The starting design is a nanobody modelled against a type II toxin-antitoxin system VapC family toxin from Alphaproteobacteria. Every structure and binding outcome here is computed, not measured.

Target sequence: MMKAPLKGYLLDTVVLVWFINDDPKLSPTVARLIQNTDARVWVSAASAYELSFKYAKGLLPEAEPLVERFKQVKFVYQFEELAISTRAARLAATFERDNTTADPLRNMIAAQAMTEGLVLITVDDCEDLLGLEYLMVGQ

Starting design, numbered sequentially: EVQLVESGGGLVQAGESLRLSCAASGSLSDAEMVGWYRQPPGKQREGVAAIYPAVGAQYAESVKGRFAISKANAKNTVYLQMNSLRPEDTAVYYCKVYVDASDYWGQGTQVTVSS

A model of the two together, with the target as the first chain:
């Protein structure tokens, strides 16, 4: 059983999409956590950009509720929106310089979690990101 | 280009302390990251401690409370104080600096902790 973080959870984009679509890759325990926590649950501006862009191009039709009905989604699940600060952006730029593939938006979300003191719920193994508190989920 | 040289490694017994130094050939005042990584025998390199201006000093969970990173800008040097050493801390320790949009690495210094 996970302890409620003081400042809340931040969802990465994949977790957000799985949650909204009831994808079984997101365990019932984590899905109930996202629905029922007294902690704040945040959605990044980086996720909003990625989903809006991909949905508009027909690349991610399952993003429809997050793009077309985001106000309703926020109200139902009490999600809060998290803007990207220059502080988080500069921190993100220091990540993953030696890897073959870097995902700038995932790095941005991880840096937001670090600078805001949030627990990141993510599909990625973030062991190499020192100081990031995270819950790894999915297969 | 910045050159980094680590020193202070060696053989110690469990429970003892070591202090590693990383001397830089250029200024560290504008670094967006300074840190220490380690590579245990037969394992991948892993992060140990880092200072980011954005969030301060950060540590791997396995070393919190035992290790302390610091930076002396006047000396262009990064330090790692390692207390209460354990055999699992045995590794080659590397200094890393991110400055001027580039990563720089040292050559490494061996730390061996005997049981």
């Amino acid at each position: 059983m996970m302890k409620a973080p003081l400042k809340g959870y931040l969802l990465d984009t994949v977790v957000l999409v799985w949650f909204i679509n009831d994808d079984p890759k997101l365990s019932p325990t984590v899905a109930r956590l996202i629905q029922n926590t007294d902690a704040r649950v945040w959605v990044s501006a980086a996720s909003a950009y990625e989903l809006s862009f991909k949905y508009a191009k027909g690349l991610l039709p399952e993003a429809e509720p997050l793009v077309e009905r985001f106000k309703q989604v926020k109200f139902v699940y009490q999600f809060e929106e998290l803007a990207i600060s220059t502080r988080a952006a500069r921190l993100a730029a220091t990540f993953e310089r030696d890897n073959t593939t870097a995902d700038p938006l995932r790095n941005m979300i991880a840096a937001q979690a670090m600078t805001e003191g949030l627990v990141l719920i993510t599909v990625d193994d973030c062991e190499d990101l020192l100081g990031l508190e995270y819950l790894m989920v999915g297969q | 280009e910045v050159q980094l040289v680590e020193s202070g490694g060696g053989l110690v017994q469990a429970g003892e302390s070591l202090r590693l130094s990383c001397a830089a050939s250029g200024s560290l005042s504008d670094a967006e990251m300074v840190g220490w990584y380690r590579q245990p025998p037969g394992k991948q390199r892993e992060g140990v401690a880092a200072i980011y201006p954005a969030v301060g000093a950060q540590y791997a969970e396995s070393v919190k409370g035992r290790f302390a990173i610091s930076k002396a800008n006047a000396k262009n040097t990064v330090y790692l104080q390692m207390n209460s050493l354990r055999p699992e801390d045995t590794a080659v320790y590397y200094c890393k600096v991110y400055v001027d949009a580039s990563d720089y690495w040292g050559q490494g210094t061996q730390v061996t902790v005997s049981s």

In CDR1, Glu32 forms a salt bridge with target Arg90, and Met33 rests on target Thr94, as does Tyr98 of CDR3. In CDR2, Tyr52 and Ala54 lie against target Leu91, and Ala54 hydrogen-bonds through its backbone to target Arg87. Val55 covers target Met114 and Thr115, while Gln58 reaches the target loop at Leu130 and Gly131. This design is the first incumbent, the best so far, on which each mutant is built.

With tryptophan in place of Tyr52, phenylalanine in place of Val55 and lysine in place of Gln58, affinity is expected to fall sharply. The mutant has no reliable pose. Larger rings may crowd target Leu91 and Met114, but no single substitution can be blamed.

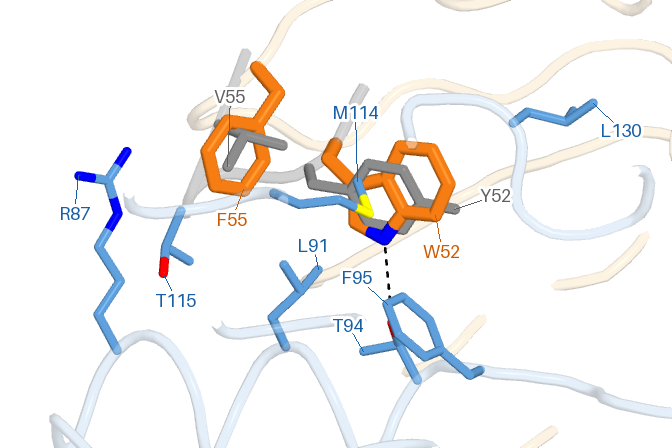
Tryptophan at 52 and phenylalanine at 55 near target Leu91, Met114 and Thr115, with old side chains gray, new ones orange and target residues blue. These views use one predicted model apiece and draw its polar contacts as dashes; a bond that most other predictions lack is treated as absent in the text.

Against the incumbent, the mutant with phenylalanine in place of Ala50, tyrosine in place of Ala54 and methionine in place of Gln58 loses heavily on predicted affinity. Ala50 only grazes target Leu130, and the mutant cannot be placed with confidence. Two alanines becoming aromatic may be more than CDR2 can accommodate.

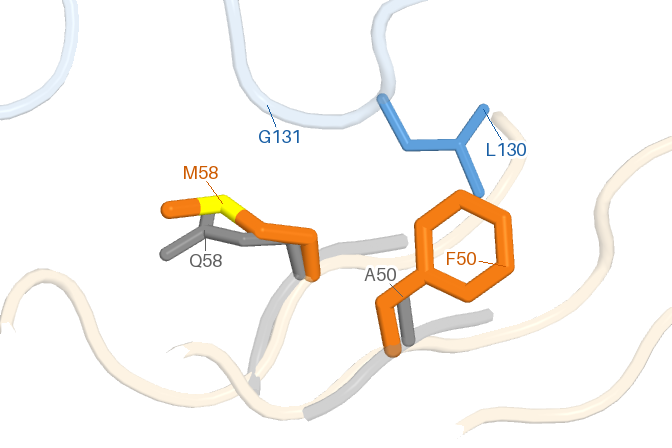
Methionine at 58 and phenylalanine at 50 beside target Leu130 and Gly131.

The mutant with tryptophan in place of Tyr52, tyrosine in place of Lys96 and methionine in place of Tyr98 is predicted to bind far worse. The original residues meet target Leu91 and Thr94, Lys96 only faintly, and no dependable pose replaces that arrangement. Tryptophan at 52 is again a suspect, though not isolated.

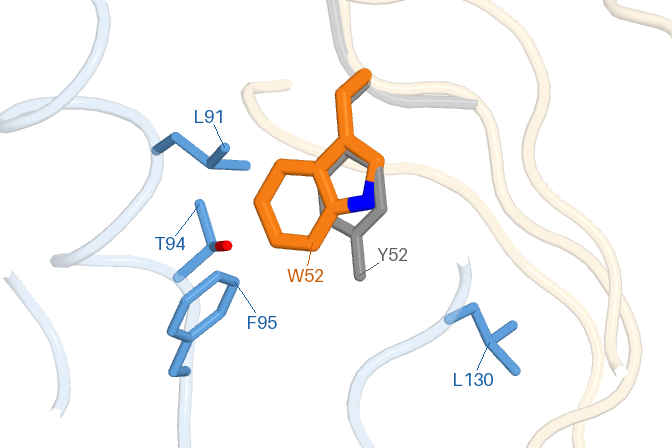
Tryptophan at 52, laid onto the earlier design's pose, near target Leu91, Thr94 and Phe95.

Here valine in place of Ala54 is examined. Predicted binding is diminished. The backbone hydrogen bond survives, but the side chain now leans on target Arg87 instead of Leu91. A branched residue seems to fit less well against this helix.

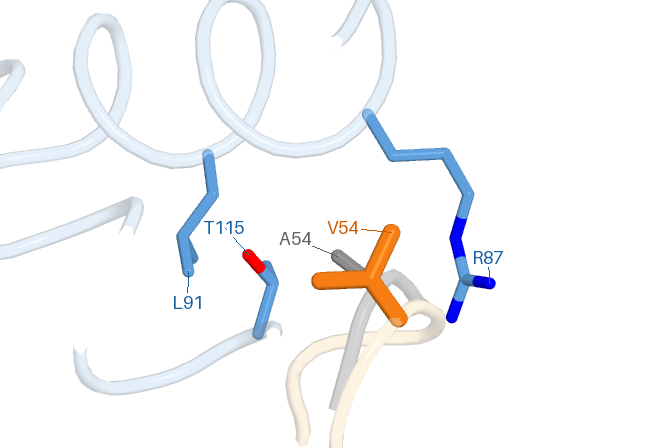
Valine at 54 with target Arg87, Leu91 and Thr115.

With aspartate in place of Glu32, phenylalanine in place of Tyr98 and arginine in place of Asp103, affinity is expected to increase. Asp32 keeps the salt bridge to target Arg90, and Phe98 covers target Ala93 as well as Thr94. In CDR3, where Asp103 had no stable partner, arginine donates hydrogen bonds to the backbone of target Ala93 and Phe95. The credit cannot be divided, and all three enter the incumbent.

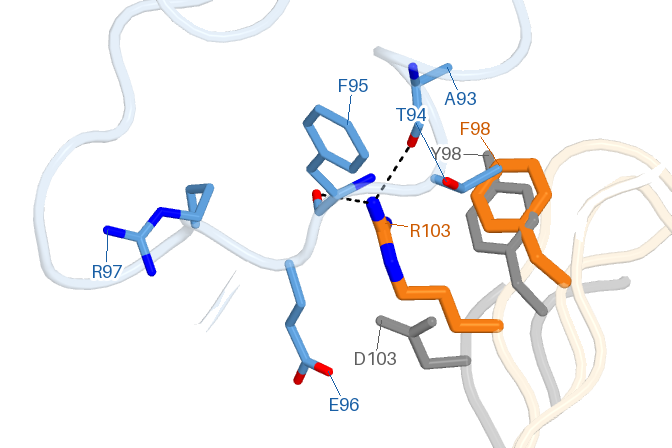
Arginine at 103 and phenylalanine at 98 beside target Ala93, Thr94, Phe95 and Glu96.

Against the incumbent, the mutant with isoleucine in place of Val55 and isoleucine in place of Phe98 is predicted to lose by a wide margin. Its pose is uncertain. Either extra bulk at target Met114 and Thr115 or removal of the ring over target Ala93 and Thr94 could be responsible.

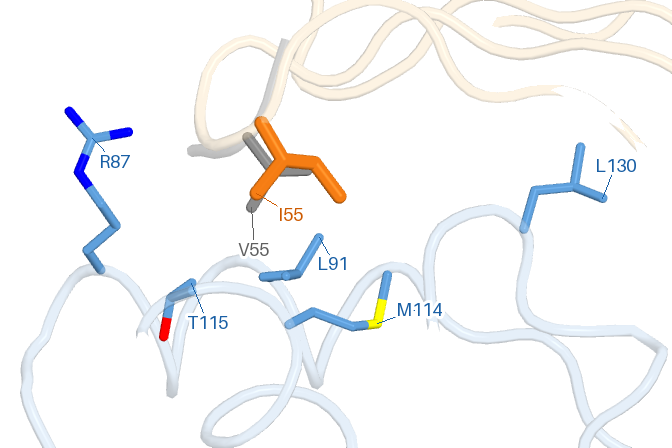
Isoleucine at 55 near target Leu91, Met114 and Thr115.

The mutant with methionine in place of Asp32 is predicted to bind worse. Methionine lies along target Arg90 and Thr94 but cannot form the salt bridge, which suggests that charge pairing is worth more here than nonpolar contact.

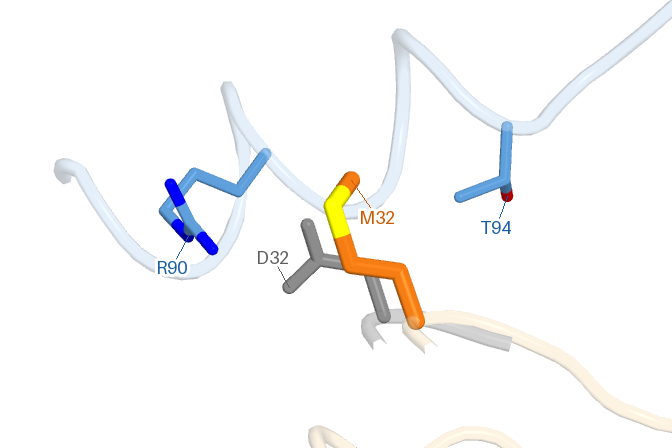
Methionine at 32 with target Arg90 and Thr94.

Here glutamate in place of Asp32 is examined together with glycine in place of Ala54. Predicted binding is greatly diminished, and no trustworthy pose emerges. Glutamate paired with target Arg90 in the starting design, so suspicion leans toward glycine, which removes the methyl group against target Leu91 and may loosen CDR2.

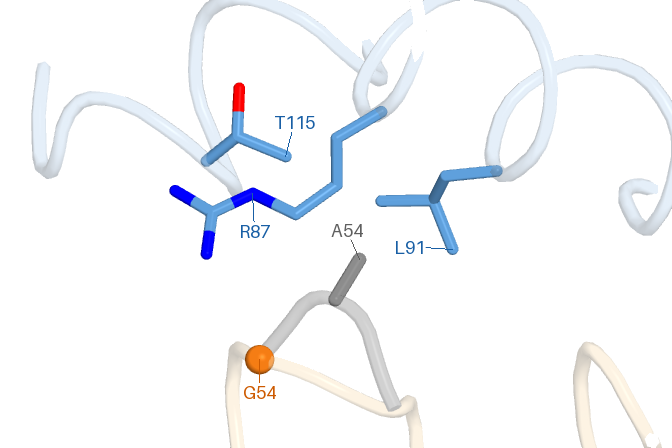
Glycine at 54 near target Arg87, Leu91 and Thr115.

With tryptophan in place of Met33, computed affinity drops steeply. The model no longer settles on a binding mode. A rigid indole may be too large for the space beside target Thr94 that flexible methionine occupies.

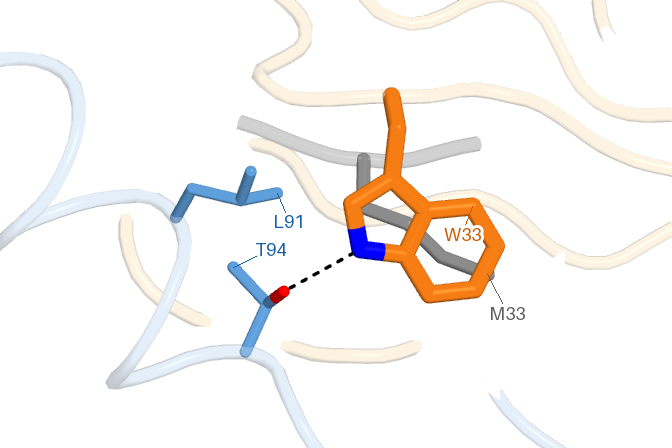
Tryptophan at 33 near target Leu91 and Thr94.

Against the incumbent, the mutant with glutamine in place of Val55 and leucine in place of Gln58 loses badly on predicted affinity. It has no convincing pose. A polar amide may suit the patch at target Met114 poorly, but the change facing target Leu130 and Gly131 could matter too.

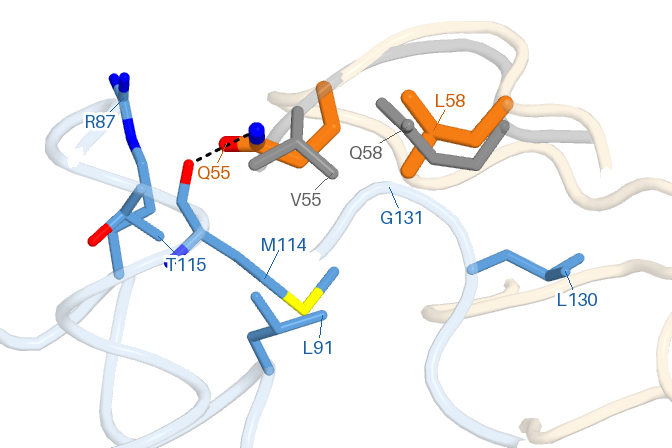
Glutamine at 55 and leucine at 58 near target Met114, Thr115, Leu130 and Gly131.

The mutant with glutamate in place of Pro53 is predicted to bind better. Neither residue makes lasting contact with the target from this CDR2 position, so the contacts do not explain the gain. Removing proline's backbone constraint might let its neighbours settle. Glu53 joins the incumbent.

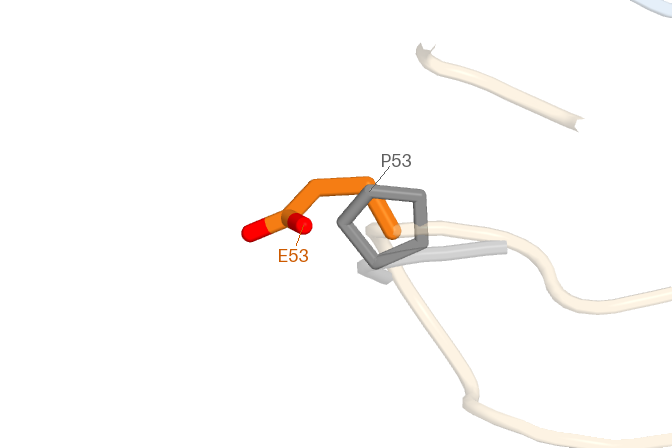
Glutamate at 53, with no target residue close enough to be drawn.

Here leucine in place of Ala54 is examined. Predicted binding is severely diminished, and the pose becomes unreliable. Taken with the milder setback for valine, this suggests that there is little room beyond a methyl group beside target Arg87 and Leu91.

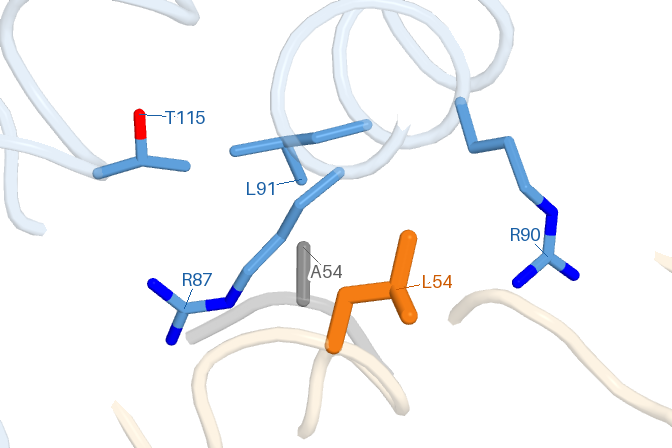
Leucine at 54 near target Arg87, Arg90 and Leu91.

With threonine in place of Arg103, affinity is expected to stay about the same. In the incumbent, arginine bonds to the backbone of target Ala93 and Phe95 and now also pairs with target Glu96, whereas threonine merely brushes that glutamate. The contacts do not explain why so little changes. Arginine stays.

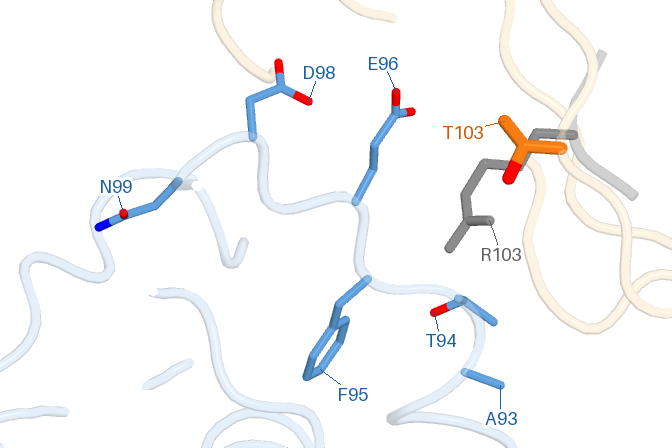
Threonine at 103 near target Ala93, Phe95 and Glu96.

Against the incumbent, the mutant with glutamate in place of Met33 and serine in place of Arg103 wins on predicted affinity. Glu33 rests on target Thr94 as methionine did. Serine trades arginine's interactions for a hydrogen bond to target Glu96, and the binder's framework Trp105 comes to lie against that same residue. This mutant alone cannot separate the two substitutions, and both are carried forward.

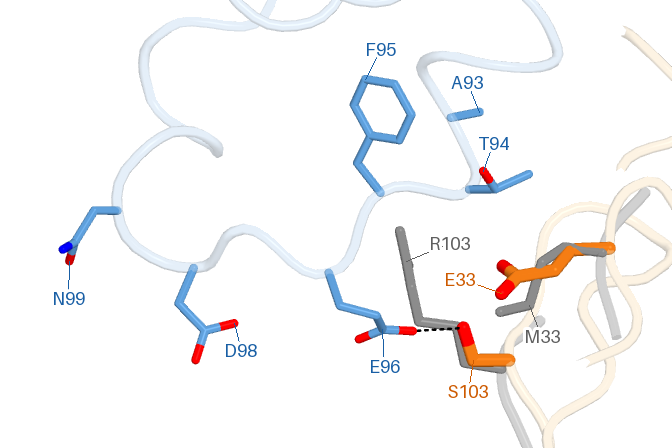
Serine at 103 and glutamate at 33 near target Thr94, Phe95 and Glu96.

The mutant with glutamate in place of the binder's Lys96 is predicted to bind much worse. By now the lysine hydrogen-bonds to the backbone of target Thr94 and forms a salt bridge with target Glu96. Its replacement only lies against target Arg97, and binder Ser103 and Trp105 also lose their hold on target Glu96. Repulsion between the acids plausibly disturbs this whole patch.

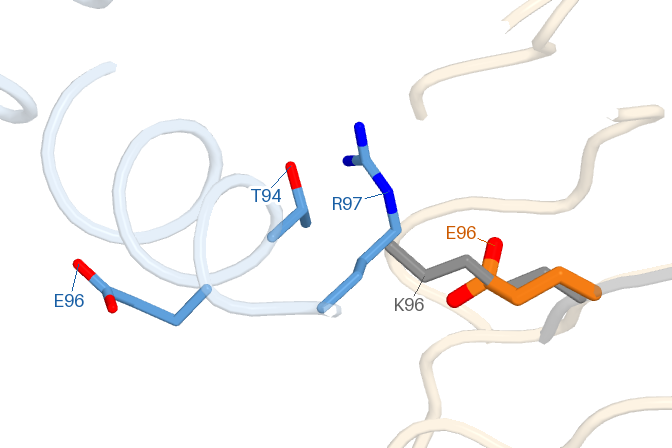
Glutamate at binder position 96 with target Thr94, Glu96 and Arg97.

Here arginine in place of Ser103 is examined. Predicted binding is enhanced, and the substitution is kept. Serine reaches only target Glu96, while arginine forms a salt bridge with it and hydrogen-bonds to the backbone of target Ala93, Thr94 and Phe95. The long, cationic side chain seems to suit this helix end, although the earlier tie with threonine suggests that its advantage depends on context. The new incumbent differs from the one before serine only by Glu33, so that glutamate appears to help as well, for reasons its contacts do not reveal.

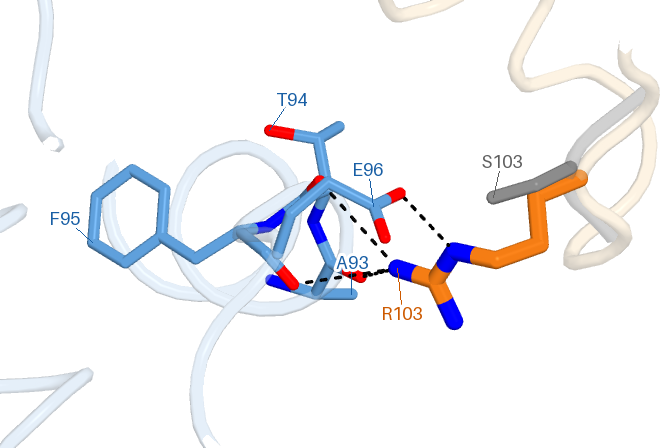
Arginine at 103 with target Ala93, Thr94, Phe95 and Glu96.

With methionine in place of Tyr52, modelled affinity decreases greatly. Methionine still touches target Leu91, but binder Val55, which has come to share that leucine, loses it. The tyrosine ring may hold CDR2 in shape in a way that a flexible chain cannot.

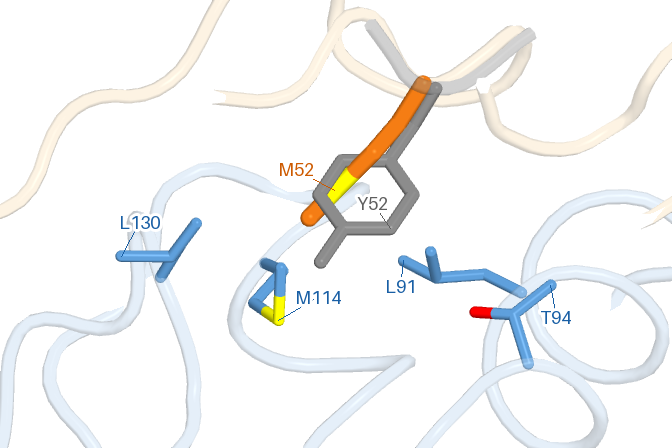
Methionine at 52 with target Leu91, Thr94 and Met114.

The best design overall carries Asp32, Glu33, Glu53, Phe98 and Arg103. Its modelled interface is confident, and it is predicted to bind far better than the start.

Final design: EVQLVESGGGLVQAGESLRLSCAASGSLSDADEVGWYRQPPGKQREGVAAIYEAVGAQYAESVKGRFAISKANAKNTVYLQMNSLRPEDTAVYYCKVFVDASRYWGQGTQVTVSS

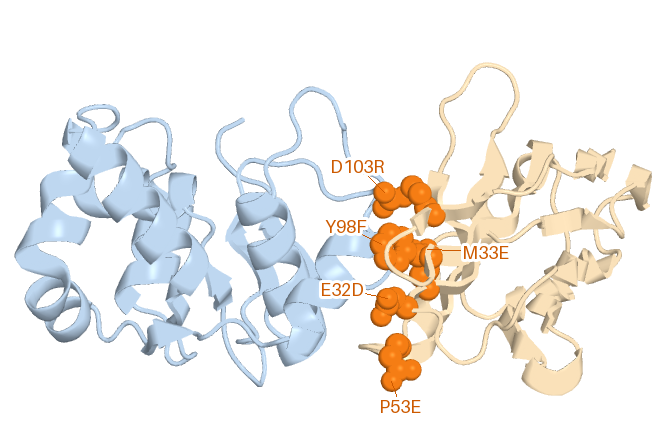
The final complex, with the target pale blue, the binder pale orange and side chains that differ from the start as orange spheres.

Against this target, the predictions favor a closely fitting CDR2 with complementary charges nearby. Target Leu91, Met114 and Thr115 are best met by tyrosine at binder position 52, alanine at 54 and valine at 55, with the backbone at 54 bonded to target Arg87. Gln58 remains against target Leu130 and Gly131, though it is never varied alone. Position 32 calls for an acid facing target Arg90. Glu33 and Phe98 cover target Thr94, and glutamate is preferred to proline at 53 without touching the target. Target Glu96 and the backbone just before it favor positively charged hydrogen-bond donors, lysine at binder position 96 and, less strictly, arginine at 103, while framework Tyr37 and Trp105 lie against that glutamate. The predictions argue against enlarging position 54, putting tryptophan at 33, trading the ring at 52 for methionine, removing the charge at 32, or placing an acid at binder position 96.